Tuning an antibody against a DNA alkylation repair enzyme

The target is a bacterial DNA alkylation repair enzyme, or possibly one domain of it. The site spans helices and loops, mixing lysines and arginines with aromatic and aliphatic side chains.

Target sequence: MGFFANSKHGLAKAFEWSKHENEFIKRAGFVIMAAYGFADKAAGNEVFEQFFPVIEREANDDRIYVKKAVNWTLRNVGKRNVDLKKRAIVVAKRILAINSKSAKWIAKNAINELEKPDVNILNYPRNIYKPALLRVNR

Starting antibody Fv: VH: EVKLVESGGGLVKPGGSLKLSCAASGFDVDDYNMSWIRQTPEKRLEWVATINYIFDDTYYPDSVKGRFTISKDNARNTLYLQMSSLRSGDTALYYCTREDSARNAWDVWGQGTTVTVSS VL: DVLMTQTPLSLPVSLGDQASISCRSSQSLVDDNGVNLLEWYLQKPGQSPKLLIYKASYRYSGVPDRFSGSGSGTDFTLKISRVEAEDLGVYYCFQGKDSPLTFGSGTKLEIK

Predicted starting complex, target first:
Amino acid sequence: MGFFANSKHGLAKAFEWSKHENEFIKRAGFVIMAAYGFADKAAGNEVFEQFFPVIEREANDDRIYVKKAVNWTLRNVGKRNVDLKKRAIVVAKRILAINSKSAKWIAKNAINELEKPDVNILNYPRNIYKPALLRVNR
Amino acid sequence: EVKLVESGGGLVKPGGSLKLSCAASGFDVDDYNMSWIRQTPEKRLEWVATINYIFDDTYYPDSVKGRFTISKDNARNTLYLQMSSLRSGDTALYYCTREDSARNAWDVWGQGTTVTVSS
Amino acid sequence: DVLMTQTPLSLPVSLGDQASISCRSSQSLVDDNGVNLLEWYLQKPGQSPKLLIYKASYRYSGVPDRFSGSGSGTDFTLKISRVEAEDLGVYYCFQGKDSPLTFGSGTKLEIK
């Protein structure tokens, strides 16, 4: 059941949680955004362009599970289509300039993946992982 | 250089236990989905276990569920497979693998470690 | 469980020949995005398996373009346009769609 990832209430909650001080609530916010990237096939680019400022804002959070979730959100948005890939790479290059170990890792990891010529768009994650990944865990 | 090296295989009696290790270099295990795949003496390949890096969720086929546990130690950059209640059907060459996130496929394989379950 | 049936089990060839290997699944491998979750692996003698093709038709980095994958749904084919000595070994198809994840029984490509 991917209901959390596809719900407008779930996305509004994700934006709210993305600024929460608790590491695992903040991670859950970014996980919902990342899952929206692979689960909502019909949404236009303008939905996902709203994620970029949030990703950039939180890129300097050094907490491991936040860092990973922020990076995963950036990569998933960039894997939706060619236009969002170009935008995600631009955002990653701005993040690279932030004076933070987490920001540098997020950016380098995303650029390395998204610039691969055979990067595959649309089918991440494998189906067997989806029930757990779409579950909001703290 | 990206590399996976398995160890810990050996001869064990039915009902016994073993713990396999997989040392990773050139990347962090915590950044990838990691799996164990085994190759039987008949050369069949069988998926055994996966750990997802986002939430550390684990996945198993029914044939090993409850007997095998995949885990990792990020400080040692090492993946593990704890096997218990071993059966003769578990005899195989056990490979450690990394799942490439851009392609959703196992792009790095170790050379394997052999487990033999025999009376 | 998704059953993966490969044919032939053994494929003797001469160097330079074209080779064709079939893989059939008991259920559709098409996911919700229309992607065929079928992979091909080659295991050369004495080595571990190596990824050749993912998503039925995409070559992994460094795989020569004499390898091509095709097919959809339940029927898939791996072709080698000109077999070279380094291509010998066992080819496995694999479905990544449904648990348990399953491999075909393998096709041994060998010299006549």
């Amino acid at each position: 059941m991917g209901f959390f990832a596809n719900s407008k209430h779930g996305l509004a909650k994700a934006f709210e949680w993305s600024k929460h001080e608790n590491e695992f609530i903040k991670r859950a916010g970014f996980v919902i955004m990342a899952a929206y990237g692979f689960a909502d096939k019909a949404a236009g680019n303008e939905v996902f362009e709203q994620f970029f400022p949030v990703i950039e804002r939180e890129a300097n959070d050094d907490r491991i599970y936040v860092k990973k979730a922020v990076n995963w959100t950036l990569r998933n948005v960039g894997k939706r289509n060619v236009d969002l890939k170009k935008r995600a790479i631009v955002v990653a290059k701005r993040i690279l300039a932030i004076n933070s170990k987490s920001a540098k890792w997020i950016a380098k990891n995303a650029i390395n993946e998204l610039e691969k010529p055979d990067v595959n768009i649309l089918n991440y994650p494998r189906n067997i992982y989806k029930p757990a990944l779409l579950r909001v865990n703290r | 250089e990206v590399k996976l090296v398995e160890s810990g295989g050996g001869l064990v009696k039915p009902g016994g236990s073993l713990k396999l290790s997989c040392a990773a270099s050139g990347f962090d295990v915590d950044d990838y989905n990691m799996s164990w795949i085994r190759q039987t003496p008949e050369k069949r390949l069988e998926w055994v276990a996966t750990i997802n890096y986002i939430f550390d969720d684990t996945y198993y086929p029914d044939s090993v569920k409850g007997r095998f546990t995949i885990s990792k130690d990020n400080a040692r950059n090492t993946l593990y497979l704890q096997m218990s209640s071993l059966r003769s059907g578990d005899t195989a060459l056990y490979y450690c693998t990394r799942e490439d996130s851009a392609r959703n496929a196992w792009d790095v394989w170790g050379q394997g470690t052999t487990v033999t379950v025999s009376s | 469980d998704v059953l993966m049936t490969q044919t032939p089990l053994s494929l003797p060839v001469s160097l330079g020949d074209q080779a064709s290997i079939s893989c059939r699944s008991s259920q559709s491998l098409v996911d919700d995005n229309g992607v065929n979750l079928l992979e091909w692996y080659l295991q050369k003698p004495g080595q571990s398996p190596k990824l050749l093709i993912y998503k039925a038709s995409y070559r992994y980095s460094g795989v020569p373009d004499r390898f091509s994958g095709s097919g959809s749904g339940t029927d898939f084919t791996l072709k080698i346009s000109r077999v070279e000595a380094e291509d010998l070994g066992v080819y496995y198809c694999f479905q990544g769609k449904d648990s348990p994840l399953t491999f075909g029984s393998g096709t041994k490509l060998e010299i006549k």

Numbering runs sequentially along each chain. Antibody residues are marked VH or VL, and unmarked residues belong to the target. All structures and effects here are computed predictions, so real binding may differ. Each design is compared with the reference, the best so far, beginning with the starting antibody.

VH Tyr53 hydrogen-bonds to Arg75, and VL Phe94 grazes Arg126. Does VH Tyr53Thr + VL Phe94Pro make the binder less effective? Yes, predicted binding is far weaker. No reliable complex emerges, though threonine may fall short of Arg75 and proline may distort its loop.

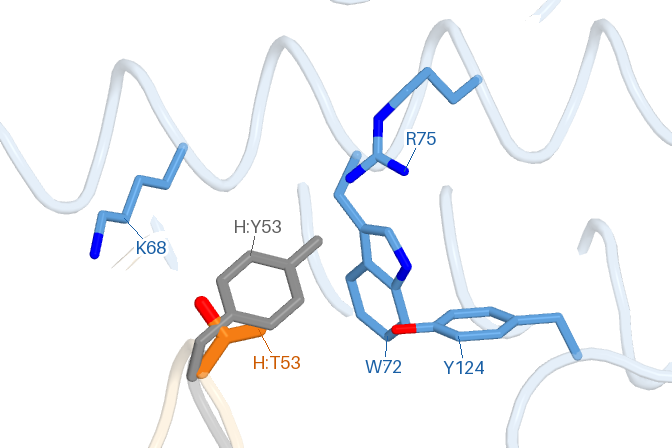
VH Tyr53Thr overlaid on the reference pose, old side chain gray and new orange, with target Lys68, Trp72, Arg75 and Tyr124 blue. In every panel, a dashed line is a polar contact in that particular model; the discussion ignores those that don't recur across predictions.

VH Asn52 brushes Tyr129, while VH Asp100 and VL Glu39 form salt bridges with Lys116 and Arg126, respectively. Keep, cut or indifferent on VH Asn52Glu + VH Asp100Val + VL Glu39Asp? Cut; modelled binding worsens sharply. The antibody cannot be placed confidently, perhaps because removing one carboxylate and shortening another undermines both bridges.

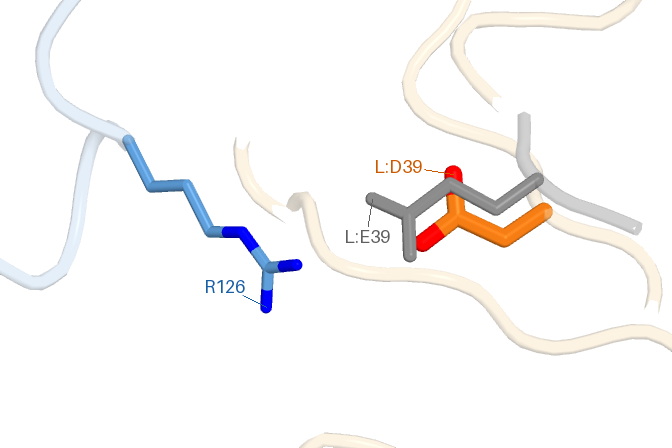
VL Glu39Asp beside target Arg126.

VH Tyr53 bonds to Arg75, VH Asn104 contacts Asn123, Tyr124 and Arg126, and VL Lys97 skims Asn127 and Ile128. What's the verdict on VH Tyr53Glu + VH Asn104Asp + VL Lys97Phe? Favourable: predicted binding improves, and this becomes the reference. VH Glu53 forms a salt bridge with Arg75 and a hydrogen bond to Tyr124, VH Asp104 lies against Asn123 and Arg126, and VL Phe97 covers Asn127, Val136 and Arg138. Extra negative charge plausibly suits this basic surface, though no single mutation can claim the credit.

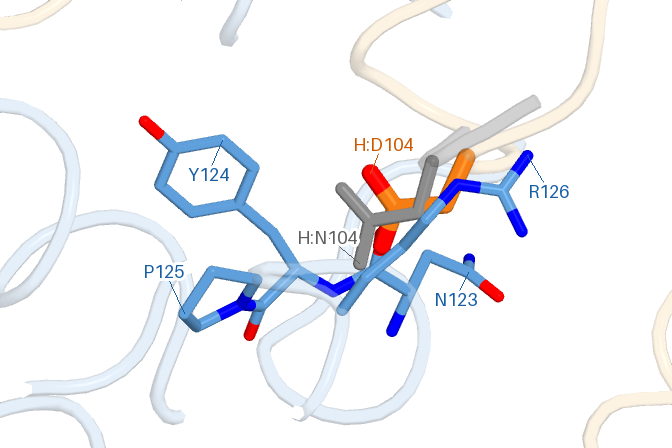
VH Asn104Asp with target Asn123 through Arg126.

VH Asp100 pairs with Lys116, VH Arg103 pairs with Asp118, and VL Phe97 rests on Asn127, Val136 and Arg138. True or false: VH Asp100Glu + VH Arg103Ser + VL Phe97His would outperform the reference? False, it is expected to underperform badly. The Lys116 bridge survives, but serine loses Asp118 and histidine hardly reaches Asn127, either of which could be costly.

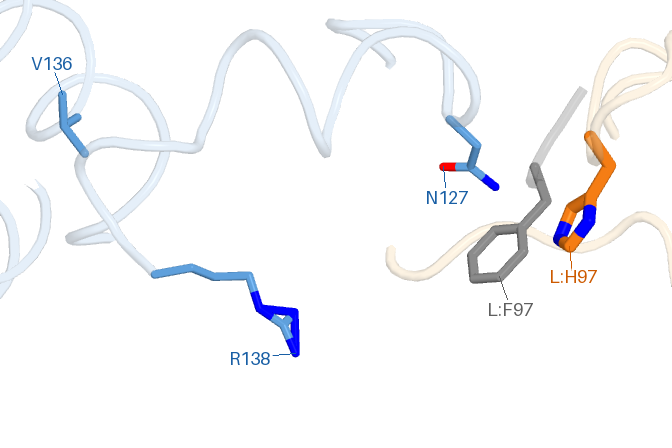
VL Phe97His with target Asn127, Val136 and Arg138.

VH Tyr59 leans on Tyr129, VL Asn33 contacts Lys41 and Leu122, and VL Gly96 just reaches Arg126. Is VH Tyr59Phe + VL Asn33Asp + VL Gly96Arg a better binder? No, it is predicted to be much poorer. Phenylalanine adds Ile128 and aspartate bridges to Lys41, but the new arginine presses against Arg126, where repulsion may outweigh those gains.

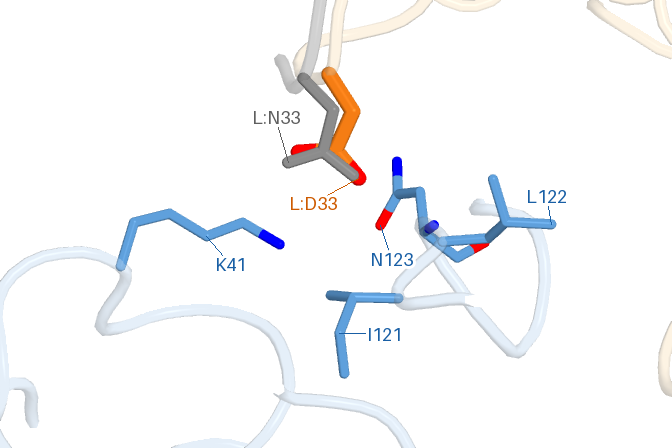
VL Asn33Asp with target Lys41, Leu122 and Asn123.

VH Glu99 has a salt bridge to Arg126 and a hydrogen bond to Tyr129, while VL Asp98 grazes Ile128. Does VH Glu99Asn + VL Asp98Ala make the binder less effective? Yes, far less in the prediction. There is no dependable structure to inspect, but a shorter, neutral asparagine cannot preserve that salt bridge, a likely cause.

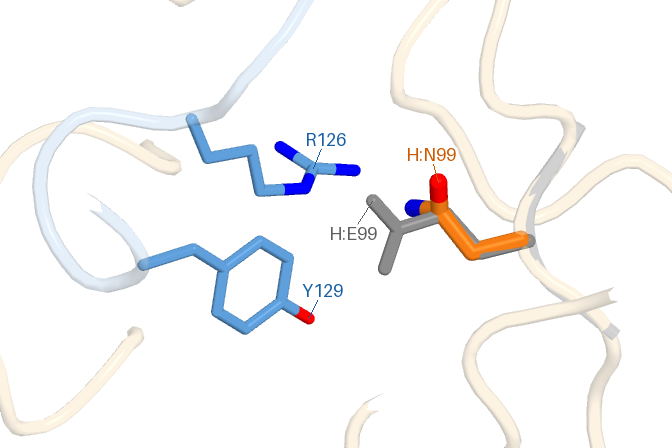
VH Glu99Asn overlaid on the reference pose, with target Arg126 and Tyr129.

VH Glu53 engages Lys68, Arg75 and Tyr124, and VH Asp104 sits against Asn123 and Arg126. What's the call on VH Glu53Asp + VH Asp104Asn: keep, cut or indifferent? Cut; computed binding worsens. The shorter acid keeps Arg75 but misses Tyr124, and asparagine removes a negative charge beside Arg126. Both reach and charge may matter.

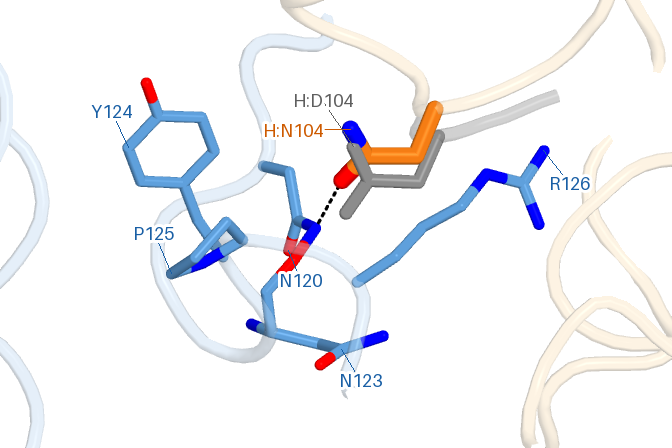
VH Asp104Asn with target Asn120 and Asn123 through Arg126.

VH Glu53 links Arg75 and Tyr124, VH Phe55 nestles among Arg27, Val31, Lys68, Ala69 and Trp72, and VL Gly96 skims Arg126. What's the verdict on VH Glu53Asp + VH Phe55Leu + VL Gly96Ser? Unfavourable, with much weaker predicted binding. Serine meets Arg126, but the Tyr124 bond goes and leucine retains only Arg27, suggesting that this helical patch needs the ring's broad surface.

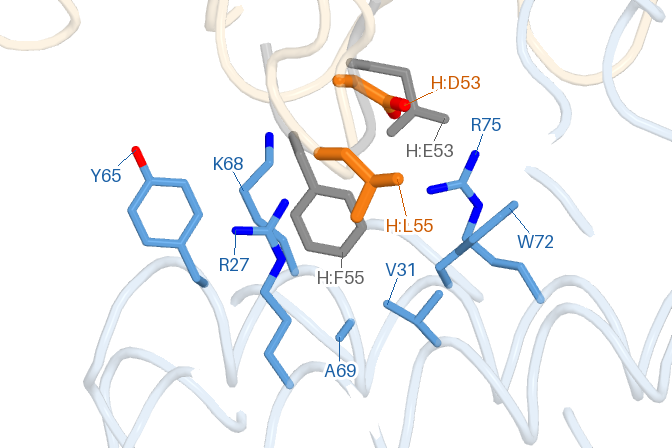
VH Phe55Leu and VH Glu53Asp with target Arg27, Val31, Trp72 and Arg75.

VH Ile54 touches Trp72, VH Ser101 hydrogen-bonds to Glu113, and VH Ala102 contacts Lys116, Val119 and Asn123. True or false: VH Ile54Leu + VH Ser101Leu + VH Ala102Val would beat the reference? False, it is modelled as far weaker. Trp72 stays in contact, but the Glu113 bond disappears and valine's backbone bonds to Asn120 instead of Asn123. Added bulk may shift this antibody loop.

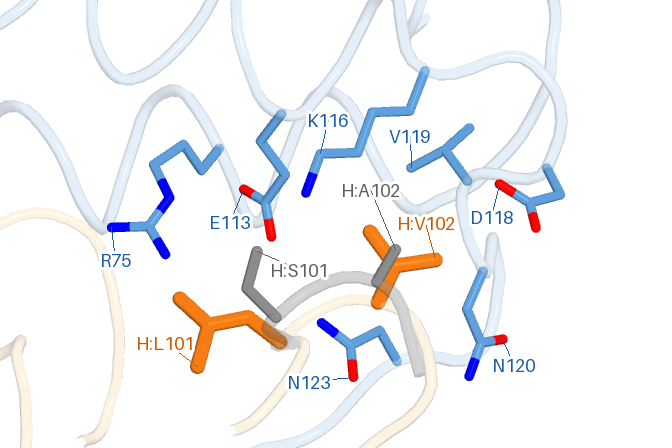
VH Ala102Val and VH Ser101Leu with target Glu113, Val119, Asn120 and Asn123.

VH Asn52 lightly touches Tyr129, VH Ala102 lies against Lys116 and Val119, and VL Gly96 brushes Arg126. Does VH Asn52Ser + VH Ala102Arg + VL Gly96Ala give a better binder? No, a much poorer one is predicted. Arginine bridges to Asp118 but crowds the similarly charged Lys116, which loses its bridge to VH Asp100. That may be a poor trade.

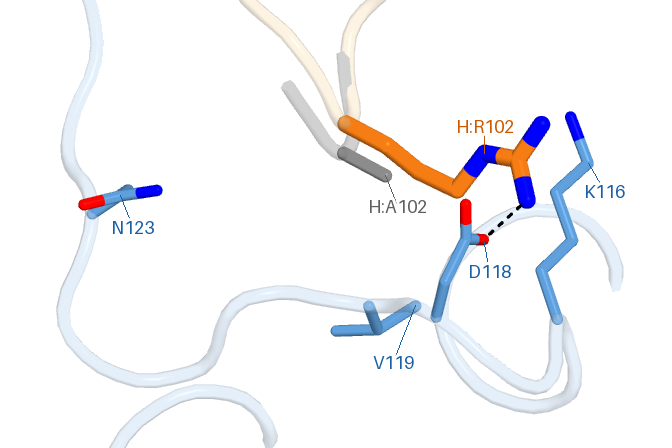
VH Ala102Arg with target Lys116, Asp118 and Val119.

VH Glu53 pairs with Arg75, VH Asp104 adjoins Arg126, and VL Phe97 covers Asn127, Val136 and Arg138. Does VH Glu53Tyr + VH Asp104Asn + VL Phe97Leu make the binder less effective? Yes, expected binding falls steeply. Tyrosine offers Arg75 a hydrogen bond in place of a salt bridge, and leucine keeps only Asn127. Removing both acids near arginines probably contributes.

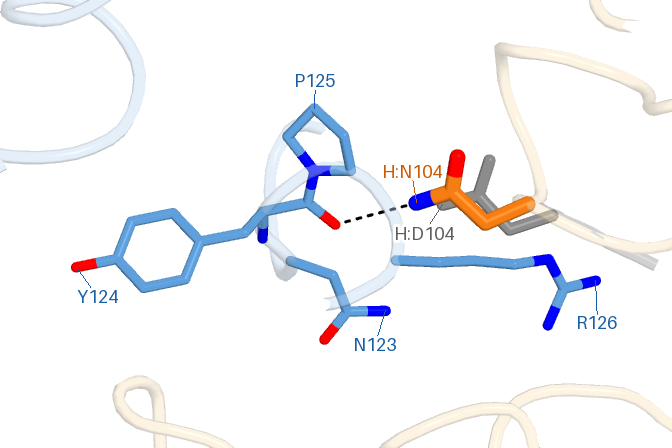
VH Asp104Asn with target Asn123, Tyr124, Pro125 and Arg126.

VL Phe94 and VL Asp98 make only glancing contact, with Arg126 and Ile128 respectively. Keep, cut or indifferent on VL Phe94Tyr + VL Asp98Pro? Cut; predicted binding is far worse. Tyrosine adds no contact, while VL Phe97 loses Val136 and Arg138, perhaps because the neighbouring proline reshapes the loop.

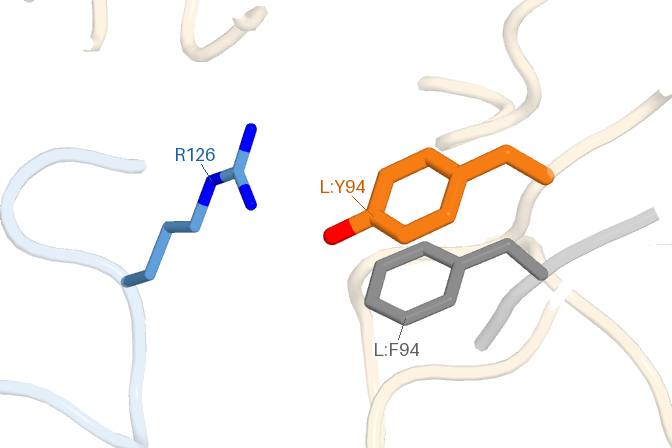
VL Phe94Tyr beside target Arg126.

VL Phe97 rests on Asn127, Val136 and Arg138, whereas VL Ser99 scarcely meets Ile128. What's the verdict on VL Phe97Thr + VL Ser99Trp? Favourable: modelled binding improves, making this the new reference. Threonine gives up the phenylalanine's contacts, but tryptophan lies across Ile128 and Tyr129 and hydrogen-bonds to the Ile128 backbone. Its large ring and hydrogen-bond donor may more than repay the loss, although neither mutation is tested alone.

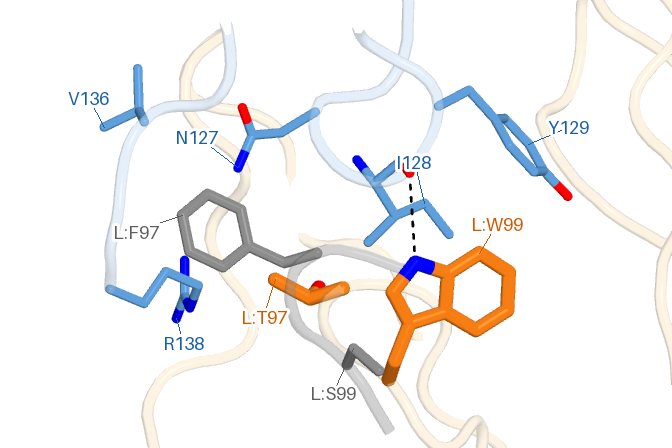
VL Phe97Thr and VL Ser99Trp with target Asn127, Ile128, Tyr129, Val136 and Arg138.

VH Ile54 contacts Trp72, and VH Ala102 now sits against Asp118. True or false: VH Ile54Phe + VH Ala102Leu would outperform the reference? False, it is predicted to fall far behind. Phenylalanine adds Tyr129 and leucine adds Lys116 and Val119, so their own contacts don't explain the drop. Hydrogen bonds lost elsewhere, to Lys116 and Asn120, may reflect crowding.

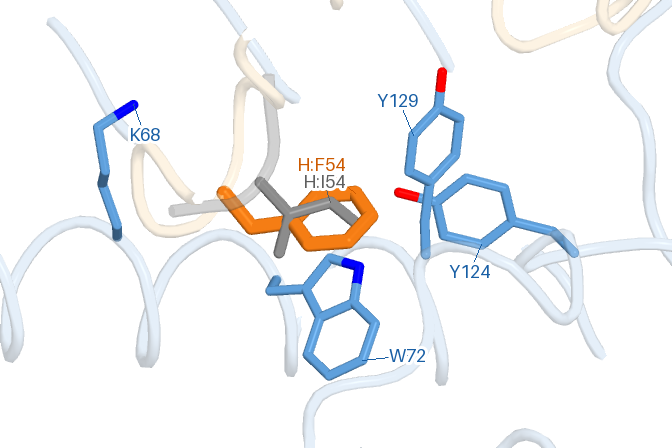
VH Ile54Phe with target Lys68, Trp72, Tyr124 and Tyr129.

VH Asn52 rests on Tyr129, VH Glu53 holds Arg75 and Tyr124, and VL Val35 touches Asn123. Is VH Asn52Phe + VH Glu53Gln + VL Val35Leu the better binder? No, it is computed to be far poorer. Phenylalanine gains Trp72, but glutamine loses both of glutamate's partners and leucine leaves Asn123. Since glutamine matches glutamate's length, the missing charge is a plausible culprit.

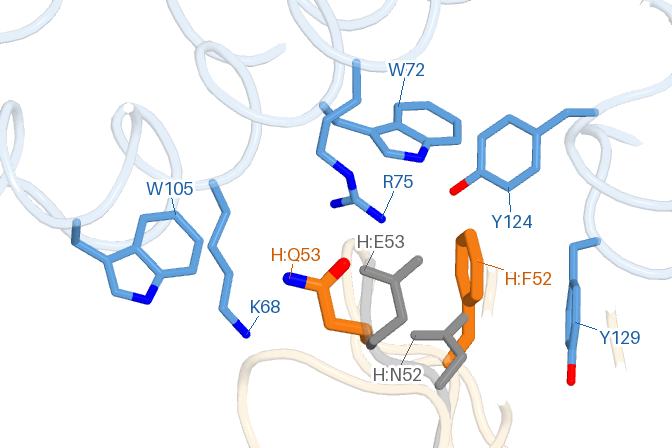
VH Glu53Gln and VH Asn52Phe with target Trp72, Arg75, Tyr124 and Tyr129.

VH Phe55 fills the patch around Val31 and Trp72, VL Ser28 grazes Arg138, and VL Asp31 skims Arg126 and Asn127. Does VH Phe55Val + VL Ser28Gln + VL Asp31Tyr make the binder less effective? Yes, by a wide predicted margin. The binding geometry is uncertain, but valine is probably too small to replace the ring.

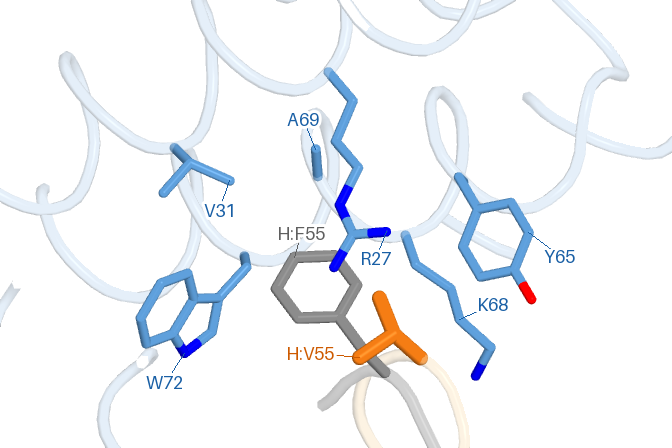
VH Phe55Val overlaid on the reference pose, with target Arg27, Val31, Ala69 and Trp72.

VH Glu53 still bonds to Arg75 and Tyr124, and VL Val35 meets Asn123. Keep, cut or indifferent on VH Glu53Tyr + VL Val35Ser? Cut; modelled binding worsens greatly. Tyrosine contacts Lys68 and hydrogen-bonds to Arg75, but the salt bridge and Tyr124 bond vanish, and serine makes no lasting contact. Either mutation could be responsible.

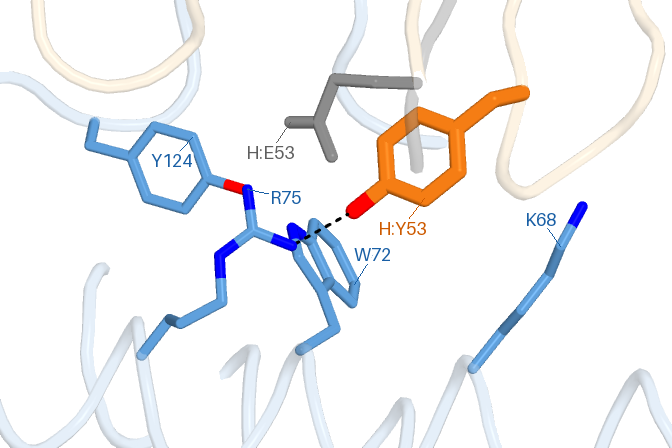
VH Glu53Tyr with target Lys68, Trp72, Arg75 and Tyr124.

The best design overall carries VH Tyr53Glu + VH Asn104Asp + VL Lys97Thr + VL Ser99Trp. It has a confidently modelled interface and is predicted to bind far better than the start.

Final sequence: VH: EVKLVESGGGLVKPGGSLKLSCAASGFDVDDYNMSWIRQTPEKRLEWVATINEIFDDTYYPDSVKGRFTISKDNARNTLYLQMSSLRSGDTALYYCTREDSARDAWDVWGQGTTVTVSS VL: DVLMTQTPLSLPVSLGDQASISCRSSQSLVDDNGVNLLEWYLQKPGQSPKLLIYKASYRYSGVPDRFSGSGSGTDFTLKISRVEAEDLGVYYCFQGTDWPLTFGSGTKLEIK

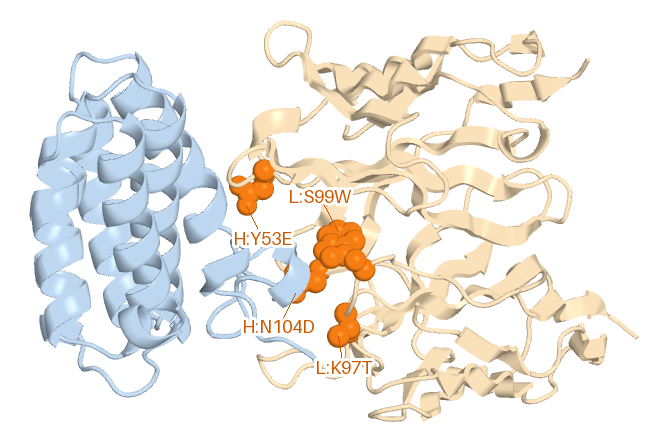
The final complex, target pale blue and antibody pale orange, with side chains that differ from the start as orange spheres.

The predictions favor acids facing this target's arginines: glutamate at VH 53 for Arg75 and Tyr124, with glutamate at VH 99 and aspartate at VH 104 beside Arg126. They also favor broad aromatics, with phenylalanine at VH 55 on the helical patch and tryptophan at VL 99 over Ile128 and Tyr129. Arginine at VH 103 complements Asp118.

Because the mutations come in groups, these preferences are inferences. The predictions argue against shortening or neutralizing those acids, shrinking VH 55, enlarging VH 101 or VH 102, adding positive charge beside Lys116 or Arg126, and putting proline at VL 94 or VL 98.